# Mutating a nanobody against an XRE family transcriptional regulator

The target was a transcriptional regulator of the XRE family, with this sequence: MNSKKLTAEELTEKQEKVKAWLHILDKIYGVKMNVFSKAIGIHNQNLHNFRKGKRGLTEEKTILLEKVIVLKYGRLLMLEDREYESISK

The binder began as this nanobody: QVQLQESGGGLVQAGGSLRLSCAASAAIFNNYIMGWYRQAPGKERAAAAAADNEGFTVAADSVKGRFTISRDNAKNTVYLQMNSLKPEDTAVYYCAAKDPYSIGYQYWGQGTQVTVSS

This is the structural model for those sequences.
């Protein structure tokens, strides 16, 4: 992925998108969230708190999480067309 | 700016075949997931098939084994081969494109009518 730093706004947008992906994978497809915490090297509780809006992730971990989601489940999600705002809230 | 244009729709008898085409601007074709959606009268738009930029494809359960999506990178065109058509396949078919990192499809064609008579 690109090594350039994101603005705070860009990071927030990416984090909201990633949370929406995780919600779809969890609630619709039954994917266990520990797959992602293990893949990006954080504790399960930190991922849980990120998903609940109680903490952030670093830019590095956010980008890695996005890559892991696309790599492992991007093809599963190819027919998904829901707006992430309707799912994440 | 970004343009998707479907063609190849028409009237076909049940059991018949039809091939839809979608020309895409080069700006999006090589990096985007390309999809076919359809909307029957009075129903919500539903996915039919999609292909990623590496040639991996998926199809909705309702059309698996009958519909095949393919891409021709040299022509910036995606196709939907529809075989063993049924009256319930009657719909407006839309070509769509999304960035792989997006949840939903951002670009949509105007649609092409497919009508399957019994």
């Amino acid at each position: 992925m690109n090594s350039k730093k994101l603005t705070a706004e860009e990071l927030t947008e990416k984090q909201e998108k990633v949370k929406a992906w995780l919600h779809i994978l969890d609630k619709i497809y039954g994917v266990k969230m520990n797959v992602f915490s293990k893949a990006i090297g954080i504790h399960n509780q930190n991922l849980h708190n990120f998903r609940k809006g109680k903490r952030g992730l670093t830019e590095e971990k956010t980008i890695l999480l996005e890559k892991v989601i696309v790599l492992k489940y991007g093809r599963l999600l190819m027919l998904e067309d829901r707006e992430y705002e309707s799912i994440s809230k | 700016q970004v343009q998707l244009q479907e063609s190849g729709g028409g009237l076909v008898q049940a059991g018949g075949s039809l091939r839809l085409s979608c020309a895409a601007s080069a700006a999006i074709f090589n990096n985007y997931i390309m999809g076919w959606y359809r909307q029957a009268p009075g129903k919500e738009r539903a996915a039919a098939a999609a292909a990623d930029n590496e040639g991996f494809t998926v199809a909705a359960d309702s059309v698996k084994g009958r519909f095949t999506i393919s891409r021709d990178n040299a022509k910036n065109t995606v196709y939907l081969q529809m075989n063993s058509l049924k009256p319930e396949d009657t719909a407006v078919y839309y070509c769509a494109a999304k960035d792989p990192y997006s949840i939903g499809y951002q670009y949509w064609g105007q649609g092409t009518q497919v009508t399957v008579s019994s």

The site comprised helical stretches of the target and an adjoining loop, with hydrophobic W21, M78 and L79 among charged residues such as K17, R75 and D81. The nanobody met it with its framework and its binding loops, CDR1, CDR2 and CDR3. Numbering is sequential along each chain and follows no antibody scheme. All structures and binding effects here were computed, not measured.

## D52E

D52E was predicted to impair binding and was dropped. In CDR2, D52 had formed a salt bridge with target R75 and rested against M78. Glutamate keeps the charge but reaches farther, so length may have been the problem, although no reliable pose emerged to show this.

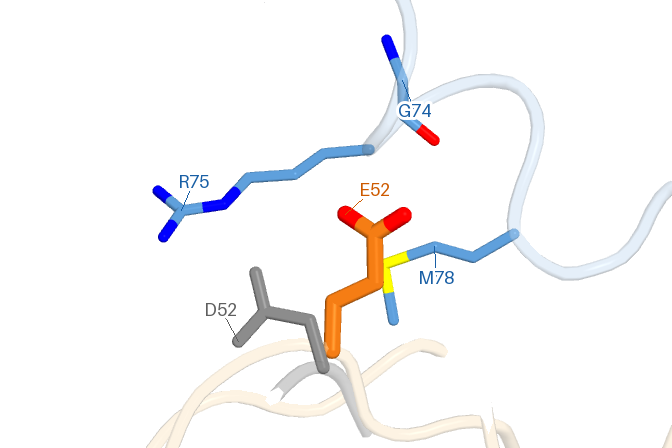
D52E overlaid on the earlier pose, with the old side chain gray, the new one orange, and target G74, R75 and M78 blue. Each close-up shows one of several predicted models, with close polar atoms joined by dashes; a bond that most other predictions lack is treated as absent in the text.

## V58L/P100V/Y101F/I103Y

Predicted binding was weaker with V58L/P100V/Y101F/I103Y, so the starting design stayed. V58 in CDR2 had touched target M78 and L79, while in CDR3, Y101 lay against target E66 and V70, and I103 against A20, W21 and Y84. Larger residues might have crowded these surfaces, but the candidate could not be placed with confidence.

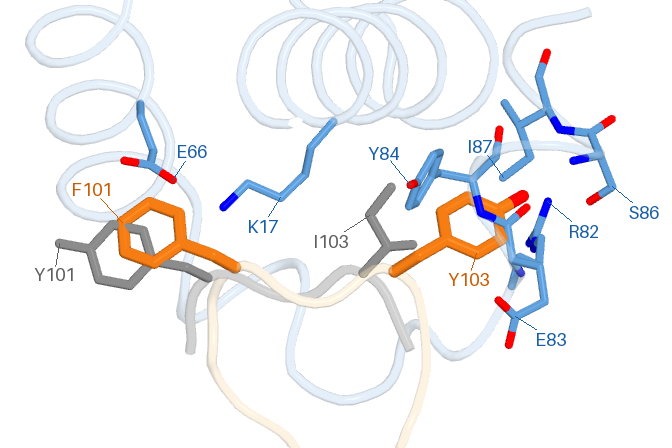
I103Y and Y101F on the earlier pose, near target K17, E66 and Y84.

## N53D/E54S/P100W/G104A

N53D/E54S/P100W/G104A was predicted to improve binding and became the best design so far. In CDR3, P100 had only grazed the target, whereas W100 lay against its V70, G74, R75 and M78. In CDR2, S54 replaced a salt bridge to target R75 with a hydrogen bond. D53 made no lasting contact and A104 very little, but neighbouring Y105 gained a backbone hydrogen bond to target D81. The broad tryptophan ring plausibly helped by burying surface, though its effect was not isolated.

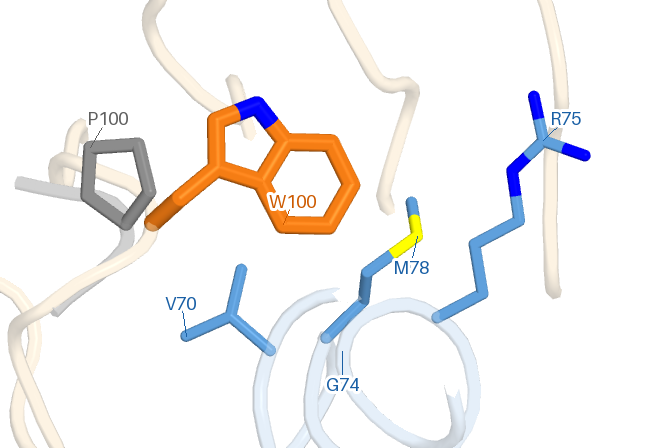
P100W beside target V70, G74, R75 and M78.

## I103V/A104R

The CDR3 pair I103V/A104R was predicted to be neutral and was not kept. Valine retained contact with target K17 and W21 but lost A20 and R82, while arginine formed salt bridges with target D81 and E83. Gains and losses may have cancelled, or the bridges may have been worth little in competition with water.

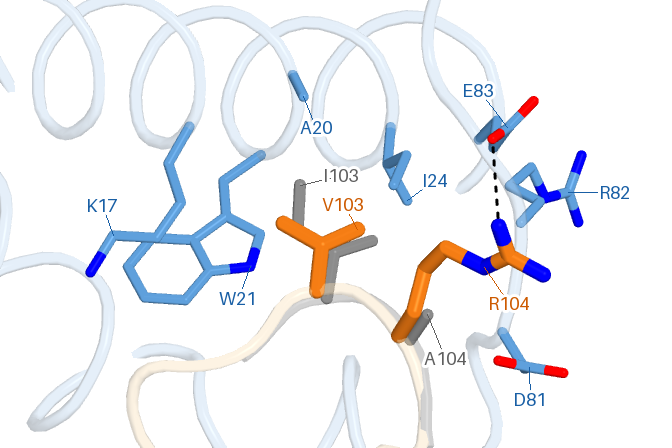
I103V/A104R with target K17, W21, D81 and E83.

## S54H

With S54H, predicted binding was stronger, and the mutation was carried forward. Serine had hydrogen-bonded to target R75; histidine instead bonded to K14, K17 and E66 and leaned against both lysines. Its ring can both donate and accept hydrogen bonds, which probably suited this patch of mixed charge.

The pose also shifted. Binder D52 switched its salt bridge from target R75 to K17, binder I33 reached target W21, and binder F56 left target R75 and M78. W100 now lay along target E13, E16 and K17, so a single mutation had changed the surroundings of many residues.

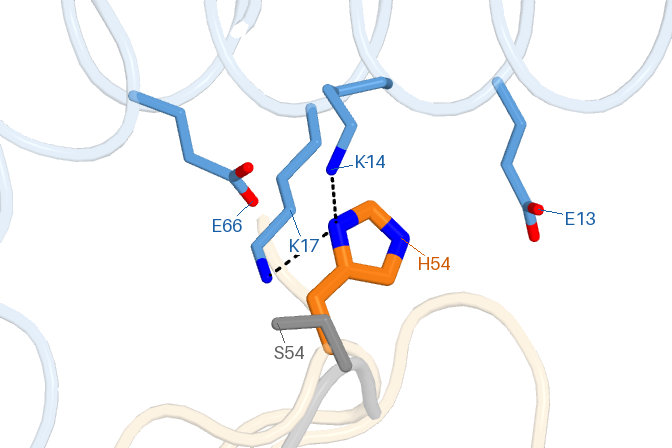
S54H near target K14, K17 and E66, with the old binder laid onto the new pose.

## A50G/I103V

A50G/I103V left predicted binding essentially unchanged and was set aside. Removing the A50 methyl group in CDR2 loosened contact with target M78. V103 lost target E80 but still met I24, I28 and Y84, suggesting that a smaller aliphatic side chain could serve there.

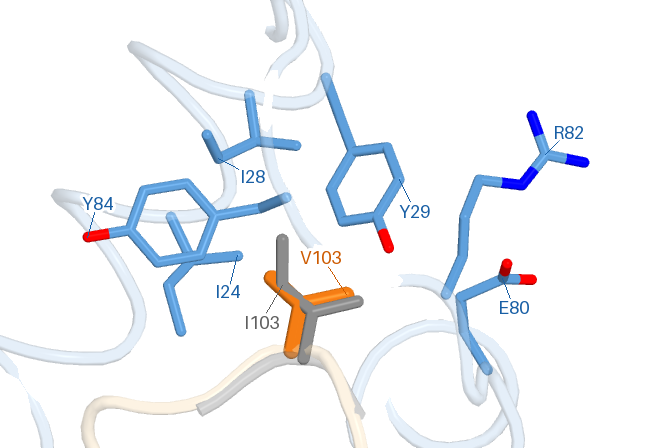
I103V among target I24, I28 and Y84.

## S102D/A104S

S102D/A104S, in CDR3, was predicted to be deleterious. Position 102 only brushed the target before and after. A104 had rested on target R82 and E83, whereas serine hydrogen-bonded to the R82 backbone, and binder W100 lost contact with target E16. The new bond may not have repaid the lost packing, and neither mutation was kept.

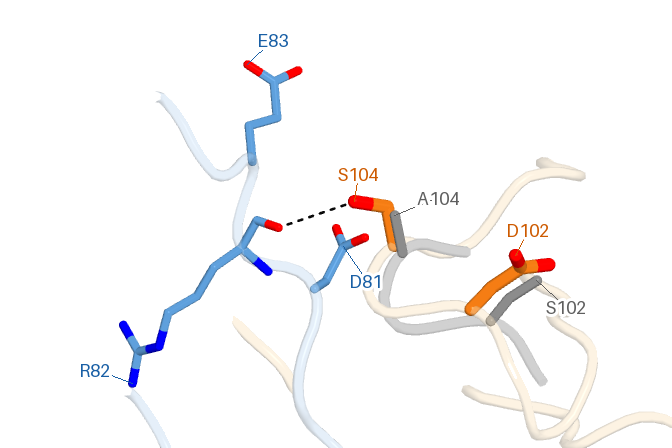
A104S and S102D with target D81, R82 and E83, the old binder laid onto the new pose.

## D52Y/D53P/H54D/A104R

Predicted binding was far weaker for D52Y/D53P/H54D/A104R, which gave no dependable pose and was discarded. Binder D52 and D53 had both formed salt bridges with target K17, and H54 had bonded to target K14, K17 and E66. Dismantling this polar network was a likely cause, though no single mutation could be blamed.

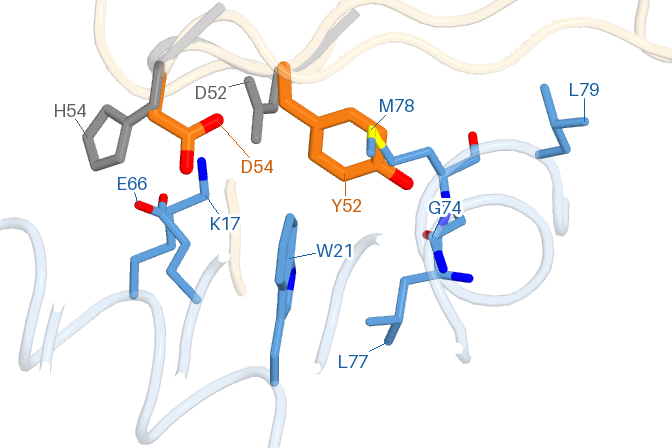
D52Y and H54D on the earlier pose, near target K17, W21 and E66.

## V58W/K98Q/W100Q/Y101V

V58W/K98Q/W100Q/Y101V was predicted to impair binding severely and was rejected. V58 had nestled against target G74, R75, M78 and L79, where tryptophan may have been too bulky. In CDR3, the candidate also gave up the W100 ring and K98, which had hydrogen-bonded to the target backbone at L77 and E80. Its own contacts remained uncertain.

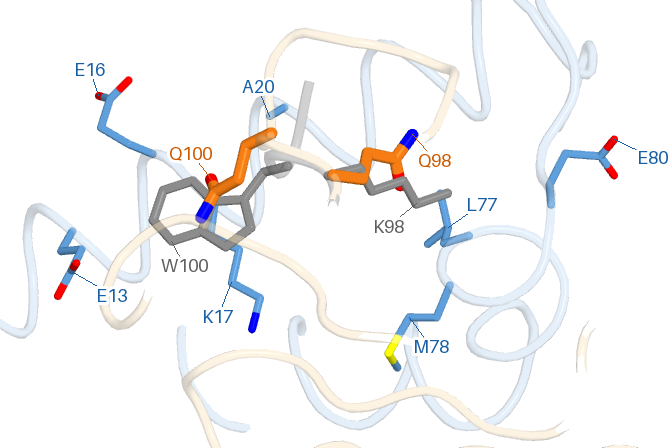
W100Q and K98Q on the earlier pose, near target E16, K17, L77 and E80.

## I33M/D52P/Y101F/A104V

I33M/D52P/Y101F/A104V made predicted binding much weaker and was dropped. I33 in CDR1 and D52 had both touched target W21 and M78. Proline could not preserve the salt bridge to target K17 and might have distorted CDR2, but no trustworthy pose was available to check.

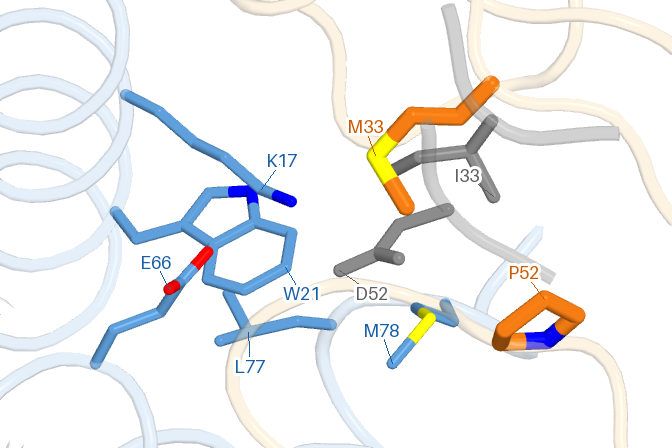
D52P and I33M on the earlier pose, near target K17, W21 and M78.

## K98R/I103V

K98R/I103V was predicted to impair binding and was not retained. Like lysine, R98 bonded to the backbone of target L77 and E80. V103 exchanged target E80 and Y84 for R82, and binder W108 lost target D81. These contacts did not clearly explain the result. Because I103V had appeared in neutral candidates, suspicion fell on the bulkier arginine, which was not tested alone.

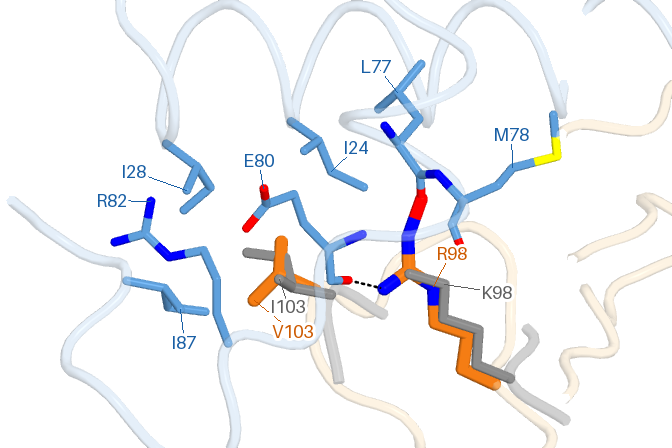
K98R/I103V with target I24, I28, L77 and E80.

## D53G/H54E/T57S/W100L

For D53G/H54E/T57S/W100L, predicted binding was weaker, leaving the best design so far in place. G53 lost the salt bridge to target K17. E54 formed bridges with target K14 and K17 but sat near the like-charged E66, which may have offset them. L100 touched target K17 without tryptophan's reach to E13 and E16, and binder position 57 had no stable contact either way.

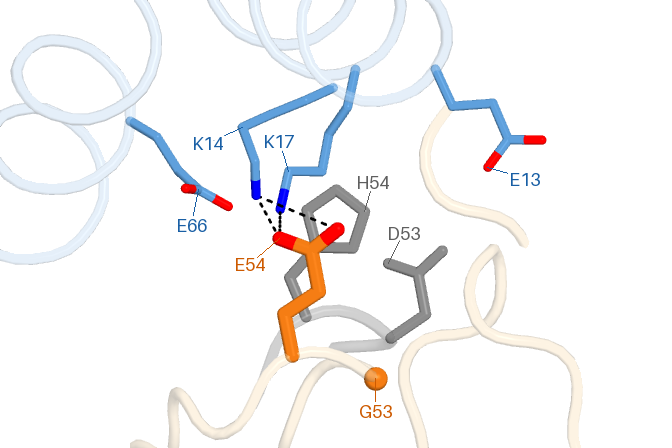
H54E and D53G beside target E13, K14, K17 and E66.

## I33E/W100Y

I33E/W100Y was predicted to be strongly deleterious and was discarded, with no reliable pose. I33 had lain against target W21 and M78, a nonpolar setting in which a carboxylate would probably be costly to bury. The smaller ring at position 100 may also have contributed.

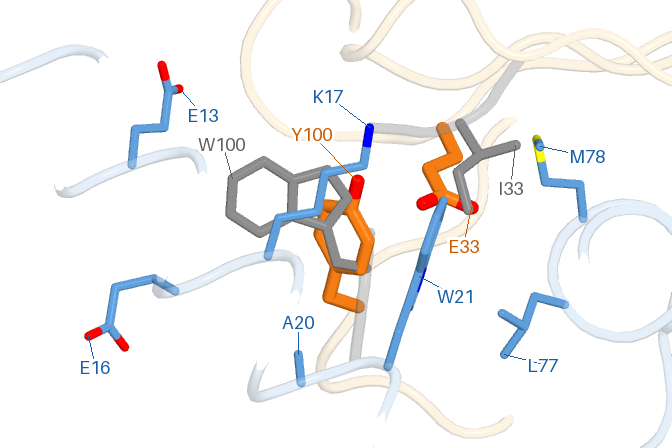
I33E/W100Y on the earlier pose, near target K17, W21 and M78.

## F56L/Y105E

Predicted binding was much weaker with F56L/Y105E, which could not be placed reliably and was dropped. F56 in CDR2 had covered target E66, K67 and V70. Y105 in CDR3 had hydrogen-bonded to the backbone of target M78 and rested on D81. Both rings were lost, and the new glutamate may have repelled target D81.

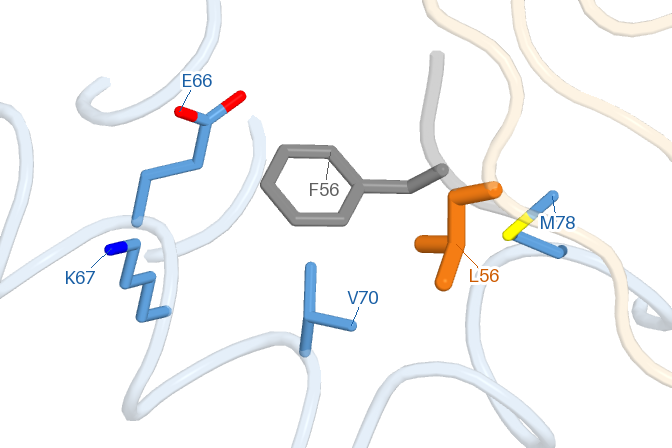
F56L with target E66, K67, V70 and M78.

## F56Y/Y101R

F56Y/Y101R was predicted to be beneficial and became the best design so far. Y56 kept the contacts with target E66, K67 and V70, while R101 only skimmed target A20, where tyrosine had packed, and I24. Next door, binder W100 left target E13, settled against A20 and W21, and gained a backbone hydrogen bond to W21. The benefit may therefore have been indirect, and could not be assigned to either mutation.

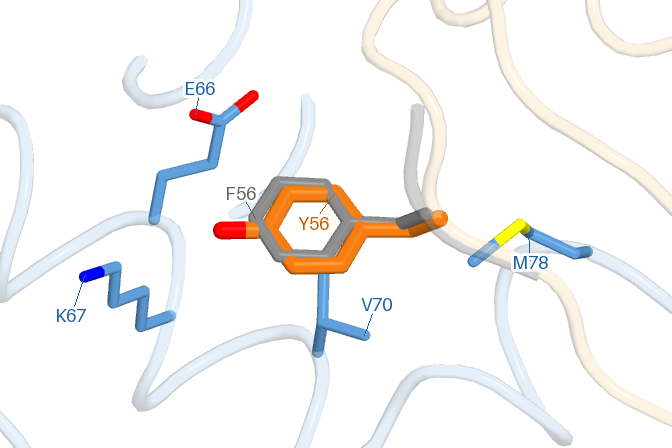
F56Y beside target E66, K67, V70 and M78.

## D52Y

On its own, D52Y was predicted to impair binding greatly, so aspartate stayed. Tyrosine touched target K17, W21, E66 and M78 and hydrogen-bonded to E66, but the K17 salt bridge was gone. Binder I33 also lost its packing against target W21, as did H54 against target K14 and K17. The larger, uncharged residue apparently made its contacts at its neighbours' expense.

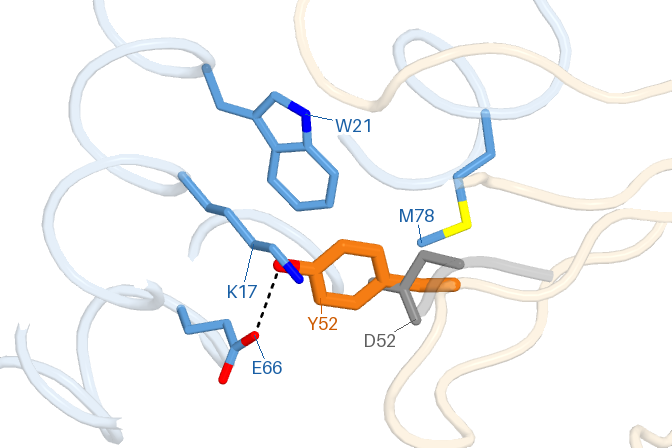
D52Y among target K17, W21, E66 and M78.

## S102R/I103L

S102R/I103L was predicted to be about neutral and was not adopted. R102 gained a salt bridge with target E83, and L103 kept isoleucine's contacts with target I24 and I28, while binder H54 lost its packing on target K17. Once again, a candidate with added charge pairing at the target's loop showed no net predicted gain.

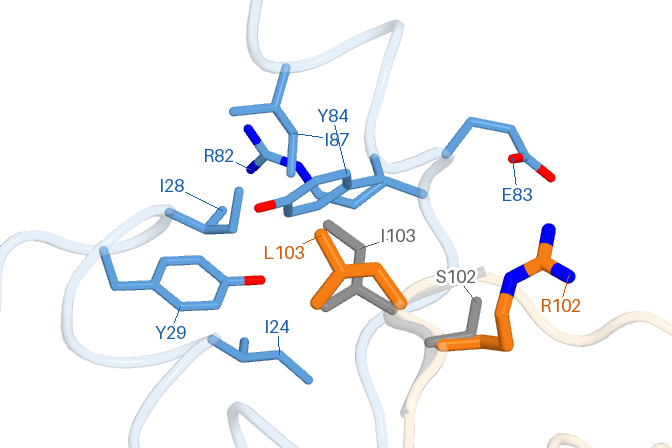
S102R/I103L with target I24, I28, R82 and E83.

## H54A/K98F/W100F/A104H

With H54A/K98F/W100F/A104H, predicted binding was far weaker, and the candidate was rejected. Alanine could not reproduce the hydrogen bonds from H54 to target E13 and E66, nor phenylalanine those from K98 to the target backbone. These losses plausibly mattered, but the new pose was unresolved.

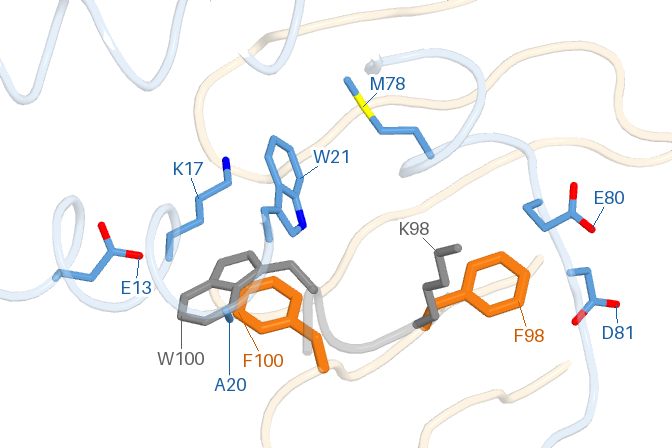
W100F and K98F on the earlier pose, near target K17, W21 and E80.

## A50D/K98I/I103N/Y105N

A50D/K98I/I103N/Y105N was predicted to be highly deleterious and was not kept. It put a charge where A50 had met target M78, and a polar amide where I103 had met target I24 and I28. It also replaced K98 and Y105, which had bonded to the target backbone. Any of these could have hurt, and no convincing pose emerged.

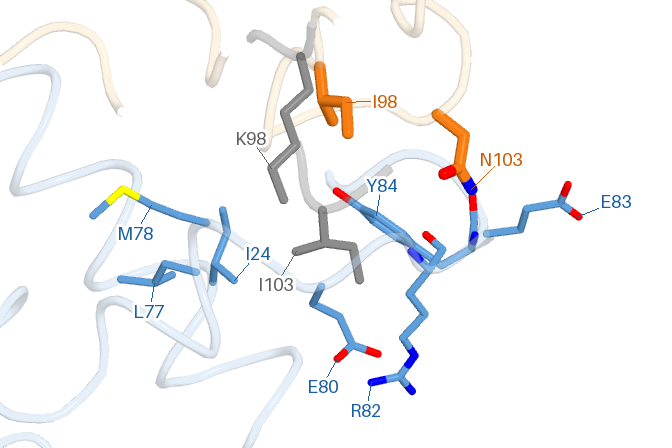
I103N and K98I on the earlier pose, near target I24, L77 and E80.

## The final design

The best design overall carried N53D/E54H/F56Y/P100W/Y101R/G104A, and its predicted binding was far stronger than that of the start, with a confidently modelled interface. Its sequence was: QVQLQESGGGLVQAGGSLRLSCAASAAIFNNYIMGWYRQAPGKERAAAAAADDHGYTVAADSVKGRFTISRDNAKNTVYLQMNSLKPEDTAVYYCAAKDWRSIAYQYWGQGTQVTVSS

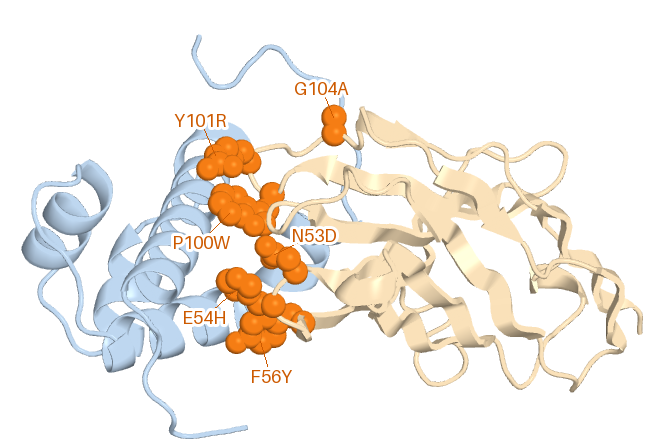
The final complex, with the target pale blue, the binder pale orange and the side chains that differ from the start as orange spheres.

## What this target wants from a binder

The predictions favored a polar CDR2 facing the patch around target K17: aspartate at 52, supported by D53, and histidine at 54 to meet acidic and basic neighbours alike. They also favored compact nonpolar residues at binder positions 33, 47, 50 and 58 around target W21, M78 and L79, and an aliphatic residue at 103 against target I24 and I28. The preferred designs had an aromatic ring at 56 and tryptophan at 100, while binder Y37, K98 and Y105 hydrogen-bonded to the target backbone from L77 to E80.

The predictions argued most directly against glutamate or tyrosine at 52. Less certainly, because the mutations came in groups, they disfavored replacing K98 or placing acids at 33, 50 or 105. Candidates that added salt bridges to target D81 or E83 brought no predicted advantage.